The starting design is a 120-residue nanobody that finds no well-defined position on its target, a DUF6482 family protein from Halopseudomonas.

Starting design: QVKLQQSGGGLVQPGGSLRLSCAASESTSPISRMGWYRQAPGNQRELVATIASDGTTRYADSVKGRFTISRDNAKNTVYLQMNNLEPGDTAVYYCNLNEVTSDLEDDDYWGQGTQVTVSS

Target: MTLDELHKMASEGQIIELNVLSHEGSIYLVEAVLESRQEILKKEPGDKRPWTFRSFEEARRTLVEIPLETIDLIHHNVYDEIGPAGQSNAPKAPPMRLTYPLHT

Structure prediction before any mutation:
């Protein structure tokens, strides 16, 4: 899904959720959830690689013209995966979901 | 290359229960969504339930309150608990995994399918 396609589908009311996914704590991706599927935002049609962002704010600014009210950050806790020095059997924290306005 | 191994399914009377399991052959990416889809003869494949990496679930309206999706990230396994089954639930059920790999590729994987038959 490209940005132009996302804009069109959001304008048509087809986008249920717009999510920013934190990948390895340093790379951010955009996921659009539709009724029957989800798609990752890409720069060009047919790209296999996601459009990557350096921060949540960079992703949100890129999406500023998308006609949706909110965007969610789905955040993996990297520190729980690394953990303090100690046993490897510490419980992993679940990913966090935080909702932000898409427009300011 | 991830492979999805489905188990469960079979023949059950109306009002009965079944549990479907789907195990990924490798550890899934932290950025992943797993789910169940179904296809009856002559119909398109339809969403049954999905579960995101944060535990957020979605259900088709037709199964809401009867089916429960769950995920064990340590076992790379997704489950579908199907209660109060109806003849309209008869279909082939497919497990799905969508993930962004460590190589930053958007990959989509499907299980082999398992038949669920609800017969009165």
């Amino acid at each position: 899904m490209t940005l132009d396609e996302l804009h069109k589908m959001a304008s048509e009311g087809q986008i249920i959720e717009l999510n920013v996914l934190s990948h390895e704590g340093s790379i951010y991706l955009v996921e659009a959830v539709l009724e029957s599927r989800q798609e990752i935002l890409k720069k060009e049609p047919g790209d296999k690689r996601p459009w990557t962002f350096r921060s949540f704010e960079e992703a949100r600014r890129t999406l500023v013209e998308i006609p949706l009210e909110t965007i969610d950050l789905i955040h993996h806790n990297v520190y729980d995966e690394i953990g303090p020095a100690g046993q490897s059997n510490a419980p992993k924290a679940p990913p966090m979901r935080l909702t932000y306005p898409l427009h300011t | 290359q991830v492979k999805l191994q489905q188990s469960g399914g079979g023949l059950v009377q109306p009002g009965g229960s079944l549990r479907l399991s789907c195990a990924a052959s490798e550890s899934t990416s932290p950025i992943s969504r797993m789910g169940w889809y179904r296809q009856a003869p002559g119909n398109q494949r339809e969403l049954v339930a999905t579960i995101a990496s944060d535990g957020t679930t979605r259900y088709a309206d037709s199964v809401k309150g009867r089916f429960t999706i769950s995920r064990d990230n340590a076992k790379n396994t997704v489950y579908l608990q199907m209660n109060n089954l109806e003849p309209g639930d008869t279909a082939v059920y497919y497990c799905n995994l969508n993930e962004v790999t460590s190589d930053l590729e958007d990959d989509d994987y499907w299980g082999q399918g398992t038949q669920v038959t609800v017969s009165s």

All structures and binding effects here are computed, not measured. Residues are numbered sequentially along each chain, not by an antibody scheme. Each variant changes the current lead, the best binder so far.

## S29Y+D106E

S29 lies in CDR1 and D106 in CDR3, neither with assignable contacts. Would S29Y+D106E outcompete the starting design? Plausibly not; they are predicted to be evenly matched. The binder's placement stays uncertain, and the starting design remains the current lead.

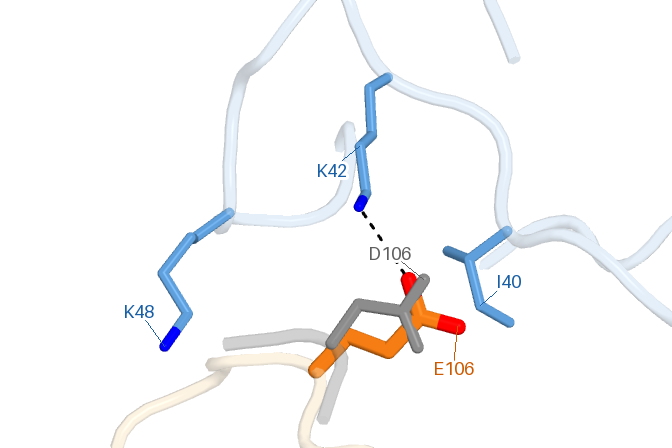
D106E with target I40, K42 and K48, showing the old side chain in gray, the new in orange and target residues in blue. Only one of the repeated predictions is pictured each time, with dashes for its possible hydrogen bonds; the discussion ignores those that don't recur across predictions.

## R58K

R58, in CDR2, also has no reliable partners. Is R58K a favorable change? No, it is predicted to be unfavorable. Lysine keeps the positive charge, but there is no settled pose to explain the loss.

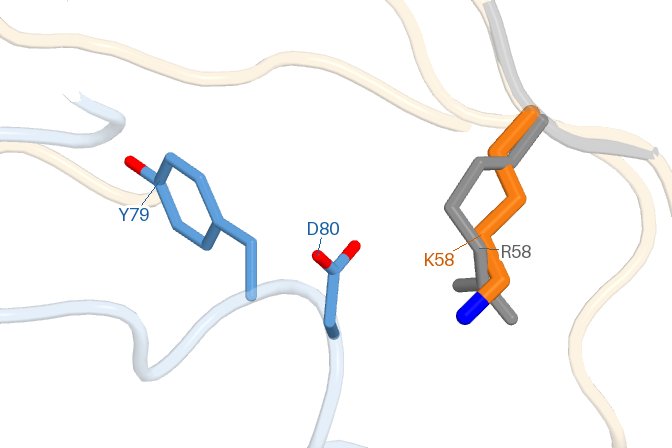
R58K with target Y79 and D80, the old binder overlaid on the new pose.

## N98D+V100F

N98 and V100 sit in CDR3, their contacts undefined. Does N98D+V100F weaken binding? Yes, in the prediction it does. The pose remains unresolved, and the effects of the added charge and ring cannot be separated.

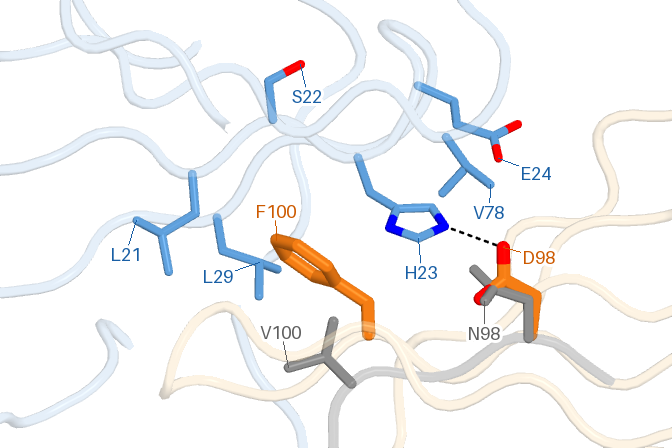
N98D+V100F with target L21, H23, E24 and L29, the old binder overlaid on the new pose.

## D106I

D106I replaces an acidic CDR3 residue, still without clear partners, with a hydrophobic one. Would this variant outcompete the current lead? Yes, it is predicted to, and the change is kept.

A defined pose emerges. I106 rests against target I40, K42, K48, R49 and P50, and its backbone hydrogen-bonds to that of K48. Despite the positive charges, this patch probably rewards nonpolar packing, since lysine and arginine have long hydrocarbon stems.

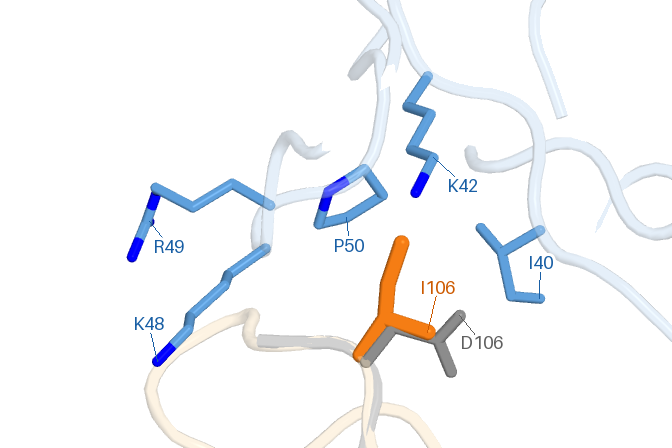
D106I with target I40, K42, K48, R49 and P50.

## E105Y

Next door, E105 only grazes target K48 and R49. Is E105Y favorable for binding? Yes, it is computed to be, and it joins the current lead. Y105 lies against both residues and hydrogen-bonds to R49, suggesting that a broad ring with a polar tip suits these long side chains.

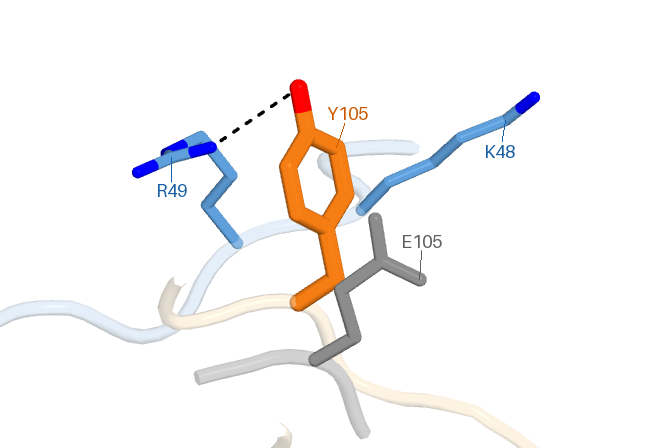
E105Y with target K48 and R49.

## Y105D

Y105D trades that ring on target K48 and R49 for a short acid. Does it weaken binding? Yes, predicted binding falls. D105 forms a salt bridge with R49, but binder I106 loses its packing and backbone hydrogen bond with target K48. Charge pairing apparently cannot replace the ring's fit.

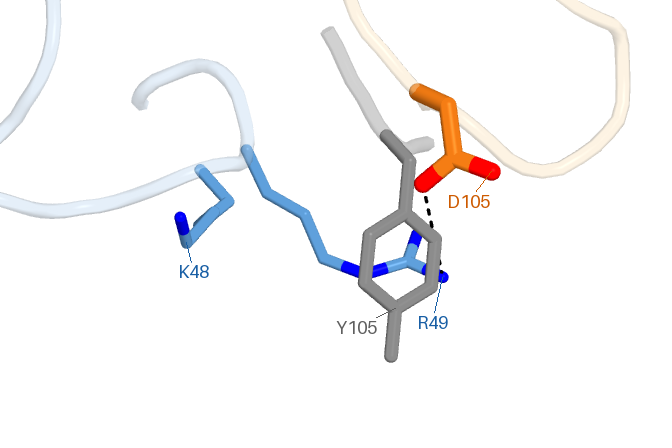
Y105D with target K48 and R49.

## R33P

In CDR1, R33 forms a salt bridge with target E31 and both touches and hydrogen-bonds to Q38. Would R33P outcompete the current lead? No, it is expected to lose by a wide margin. The binder no longer has a settled pose. Proline cannot supply those polar interactions and may also distort the backbone.

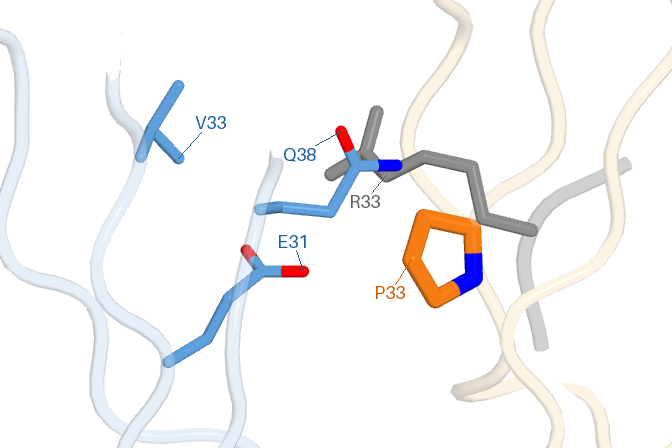
R33P with target E31, V33 and Q38.

## I106E

I106 nestles among target I40, K42, K48, R49 and P50. Is I106E a favorable change? No, it is predicted to be strongly unfavorable. E106 gains a salt bridge with K42 and keeps the I40 contact and backbone bond, but no longer packs against K48, R49 or P50. Target P50 also exchanges binder L104 for V100. Nonpolar coverage seems to matter more here than complementary charge.

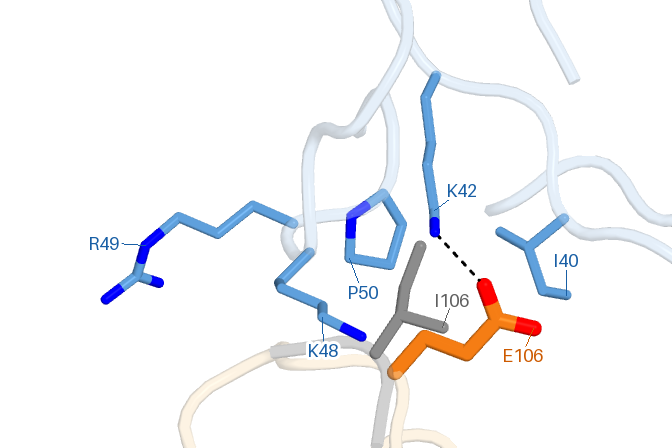
I106E with target I40, K42, K48, R49 and P50.

## I106V

I106V shortens the side chain in that same patch by one carbon. Does it weaken binding? Yes, as modelled. V106 retains target I40, P50 and the backbone bond, but loses packing with K42, K48 and R49. Although binder I31 picks up target H76, isoleucine's extra reach appears to be worth more.

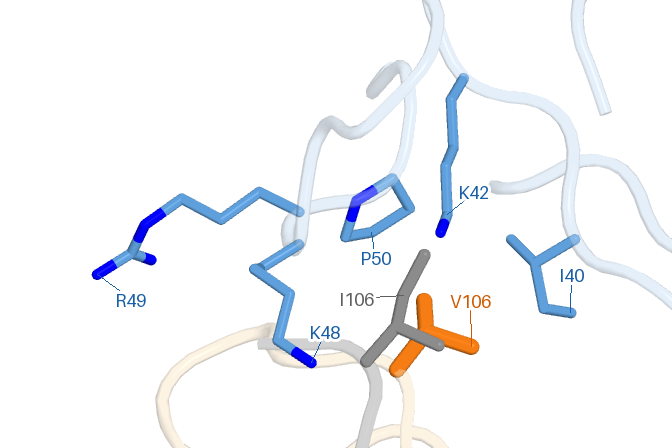
I106V with target I40, K42, K48, R49 and P50.

## R58G+L104I

R58 now touches target V33 and hydrogen-bonds to the L34 backbone, while CDR3's L104 meets target P50. Would R58G+L104I outcompete the current lead? No, it is predicted to fall far behind. The placement becomes uncertain. Removing arginine's contacts, moving leucine's branch point, or both could be responsible.

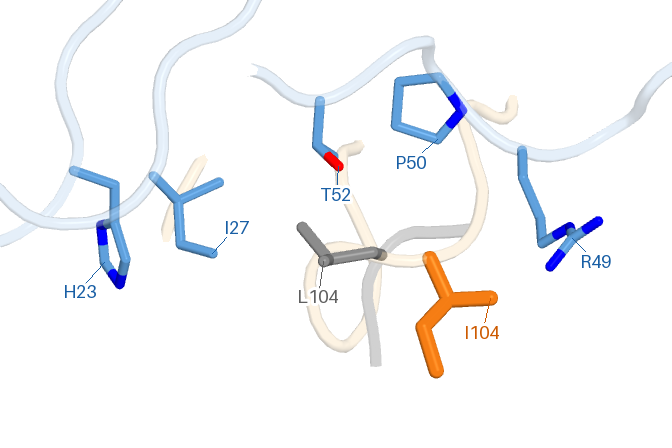
L104I with target H23, I27, R49, P50 and T52.

## I31L+V100I

CDR1's I31 contacts target H23, and CDR3's V100 contacts target L29 and I40. Is I31L+V100I favorable? No, the computed effect is unfavorable. L31 adds target L21, and I100 keeps valine's partners, so the contacts do not explain the decline.

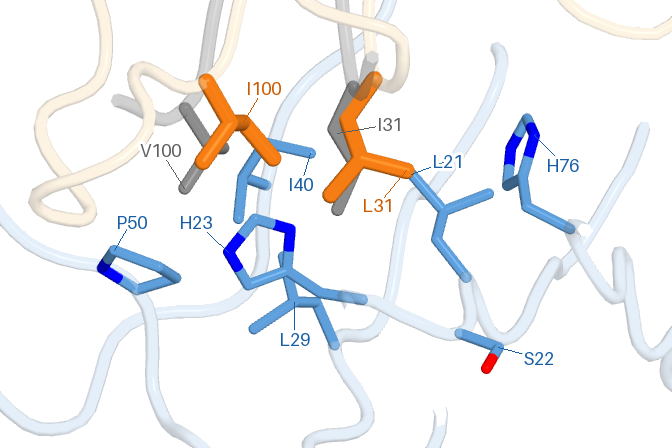
I31L+V100I with target L21, H23, L29 and I40.

## P30Y+I31F

In CDR1, P30 just brushes target H76, and I31 leans on target H23. Does P30Y+I31F weaken binding? No, it greatly strengthens predicted binding, and both changes are carried forward.

Y30 meets target H23 and I27, while F31 spreads over target L21, S22, H23, L29 and H76. The rings probably cover this face of the target's strands more fully, though neither change can be credited alone.

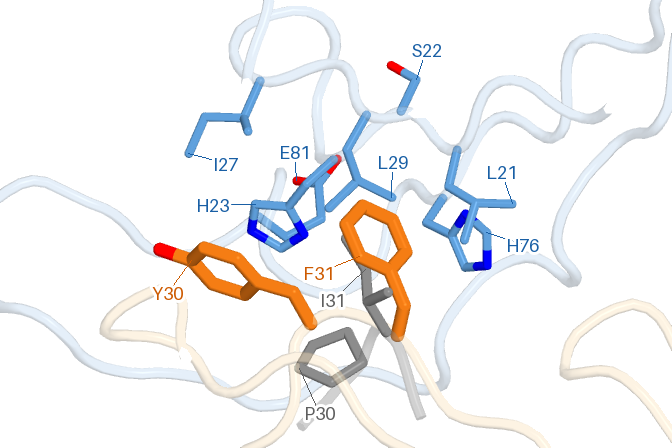
P30Y+I31F with target L21, S22, H23, I27, L29 and H76.

## Y105T

Y105 still lies along target K48 and R49, hydrogen-bonding to the latter. Would Y105T outcompete the current lead? No, it is predicted to lose. T105 hardly reaches either residue, probably because it is too short. Contacts also shift elsewhere: binder R33 gains a salt bridge with target E17, while binder Y30 leaves target I27.

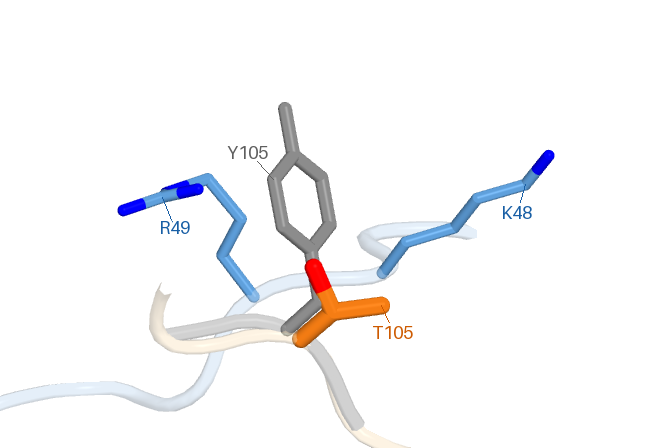
Y105T with target K48 and R49.

## S102R

S102, in CDR3, makes no lasting contact with the target. Is S102R a favorable change? No, it is modelled as unfavorable. R102 finds no consistent partner either, leaving the loss unexplained.

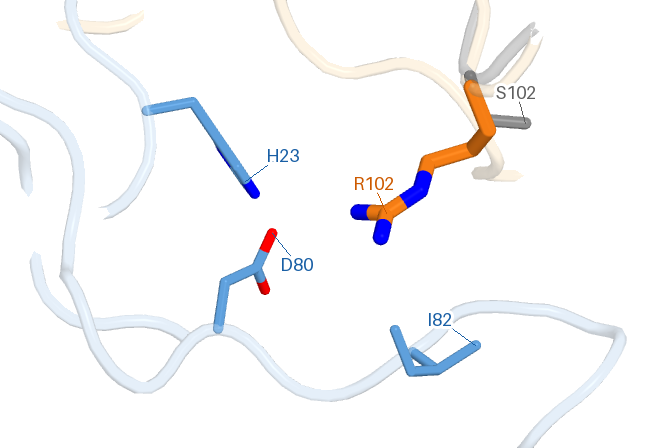
S102R with target H23, D80 and I82.

## Y105K

Y105K puts a flexible, positive side chain where the ring meets target K48 and R49. Does it weaken binding? Yes, it is expected to. K105 only skims them, and binder R58 loses its hydrogen bonds to the target backbone at L34 and E35. Repulsion may contribute, but the missing ring is common to every weaker residue tried here.

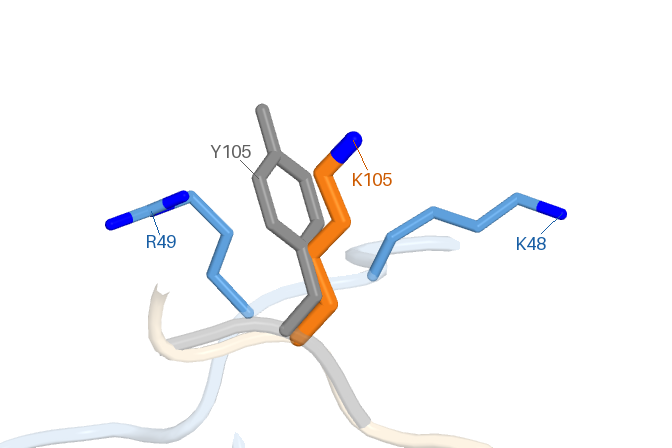
Y105K with target K48 and R49.

## D54Y+L104I

CDR2's D54 touches target I74 and P95 and forms a salt bridge with R97. Binder L104 sits on target P50 and T52. Would D54Y+L104I outcompete the current lead? No, it is predicted to lose heavily.

Y54 adds target L21 and a hydrogen bond to E31 but gives up the salt bridge, and I104 keeps only target P50. Binder S53 also loses its hydrogen bond to target H76. Disrupting CDR2's polar contacts may be costly, but L104I appears in an earlier large loss too and is never tested alone.

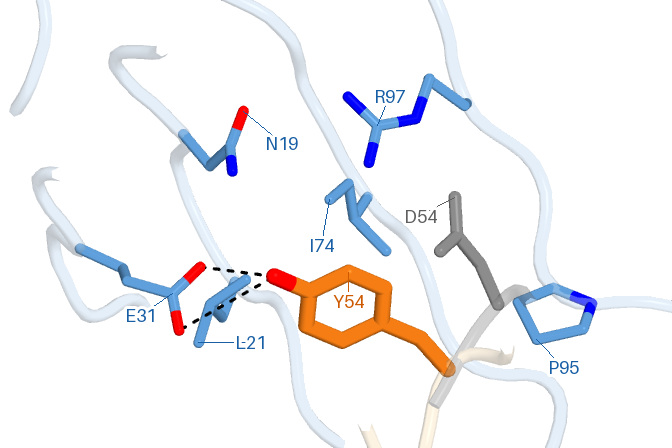
D54Y with target L21, E31, I74, P95 and R97.

## L104Y

L104Y enlarges the CDR3 side chain resting on target P50 and T52. Is it favorable for binding? No, the prediction is strongly unfavorable. Y104 contacts target I27 instead, suggesting that the ring does not fit where leucine sits.

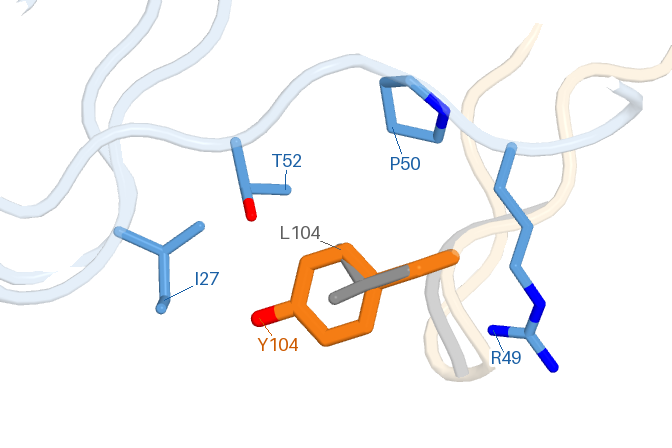
L104Y with target I27, R49, P50 and T52.

## What the target wants

The best design carries P30Y+I31F+E105Y+D106I. It has a well-defined modelled interface and is predicted to bind far better than the starting design.

Final design: QVKLQQSGGGLVQPGGSLRLSCAASESTSYFSRMGWYRQAPGNQRELVATIASDGTTRYADSVKGRFTISRDNAKNTVYLQMNNLEPGDTAVYYCNLNEVTSDLYIDDYWGQGTQVTVSS

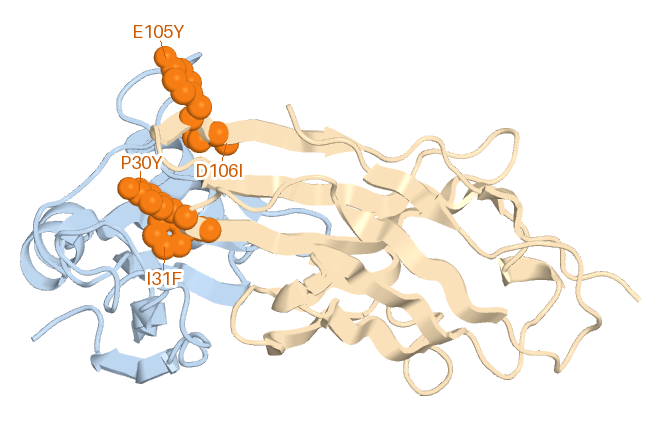
The final complex, with the target in pale blue, the binder in pale orange and side chains that differ from the start as orange spheres.

The predictions favor close packing in two areas. Around the target's K48–P50 loop, they prefer isoleucine at binder position 106, tyrosine at 105 and leucine at 104, with V100 covering target L29 and I40 nearby. On the strands around target H23, they prefer the aromatic pair Y30 and F31.

Polar contacts complete the modelled interface. Binder R33 pairs with target E31, and binder D54 with target R97. Binder S53 and T56 hydrogen-bond to target H76 and R97 respectively, and binder R58 to the target backbone at L34 and E35.

The predictions argue against trading packing for charge at 105 or 106, even when a salt bridge forms, and against shortening either side chain. They also disfavor proline at 33, arginine at 102 and tyrosine at 104: added bulk seems to help only where the target's surface accommodates it.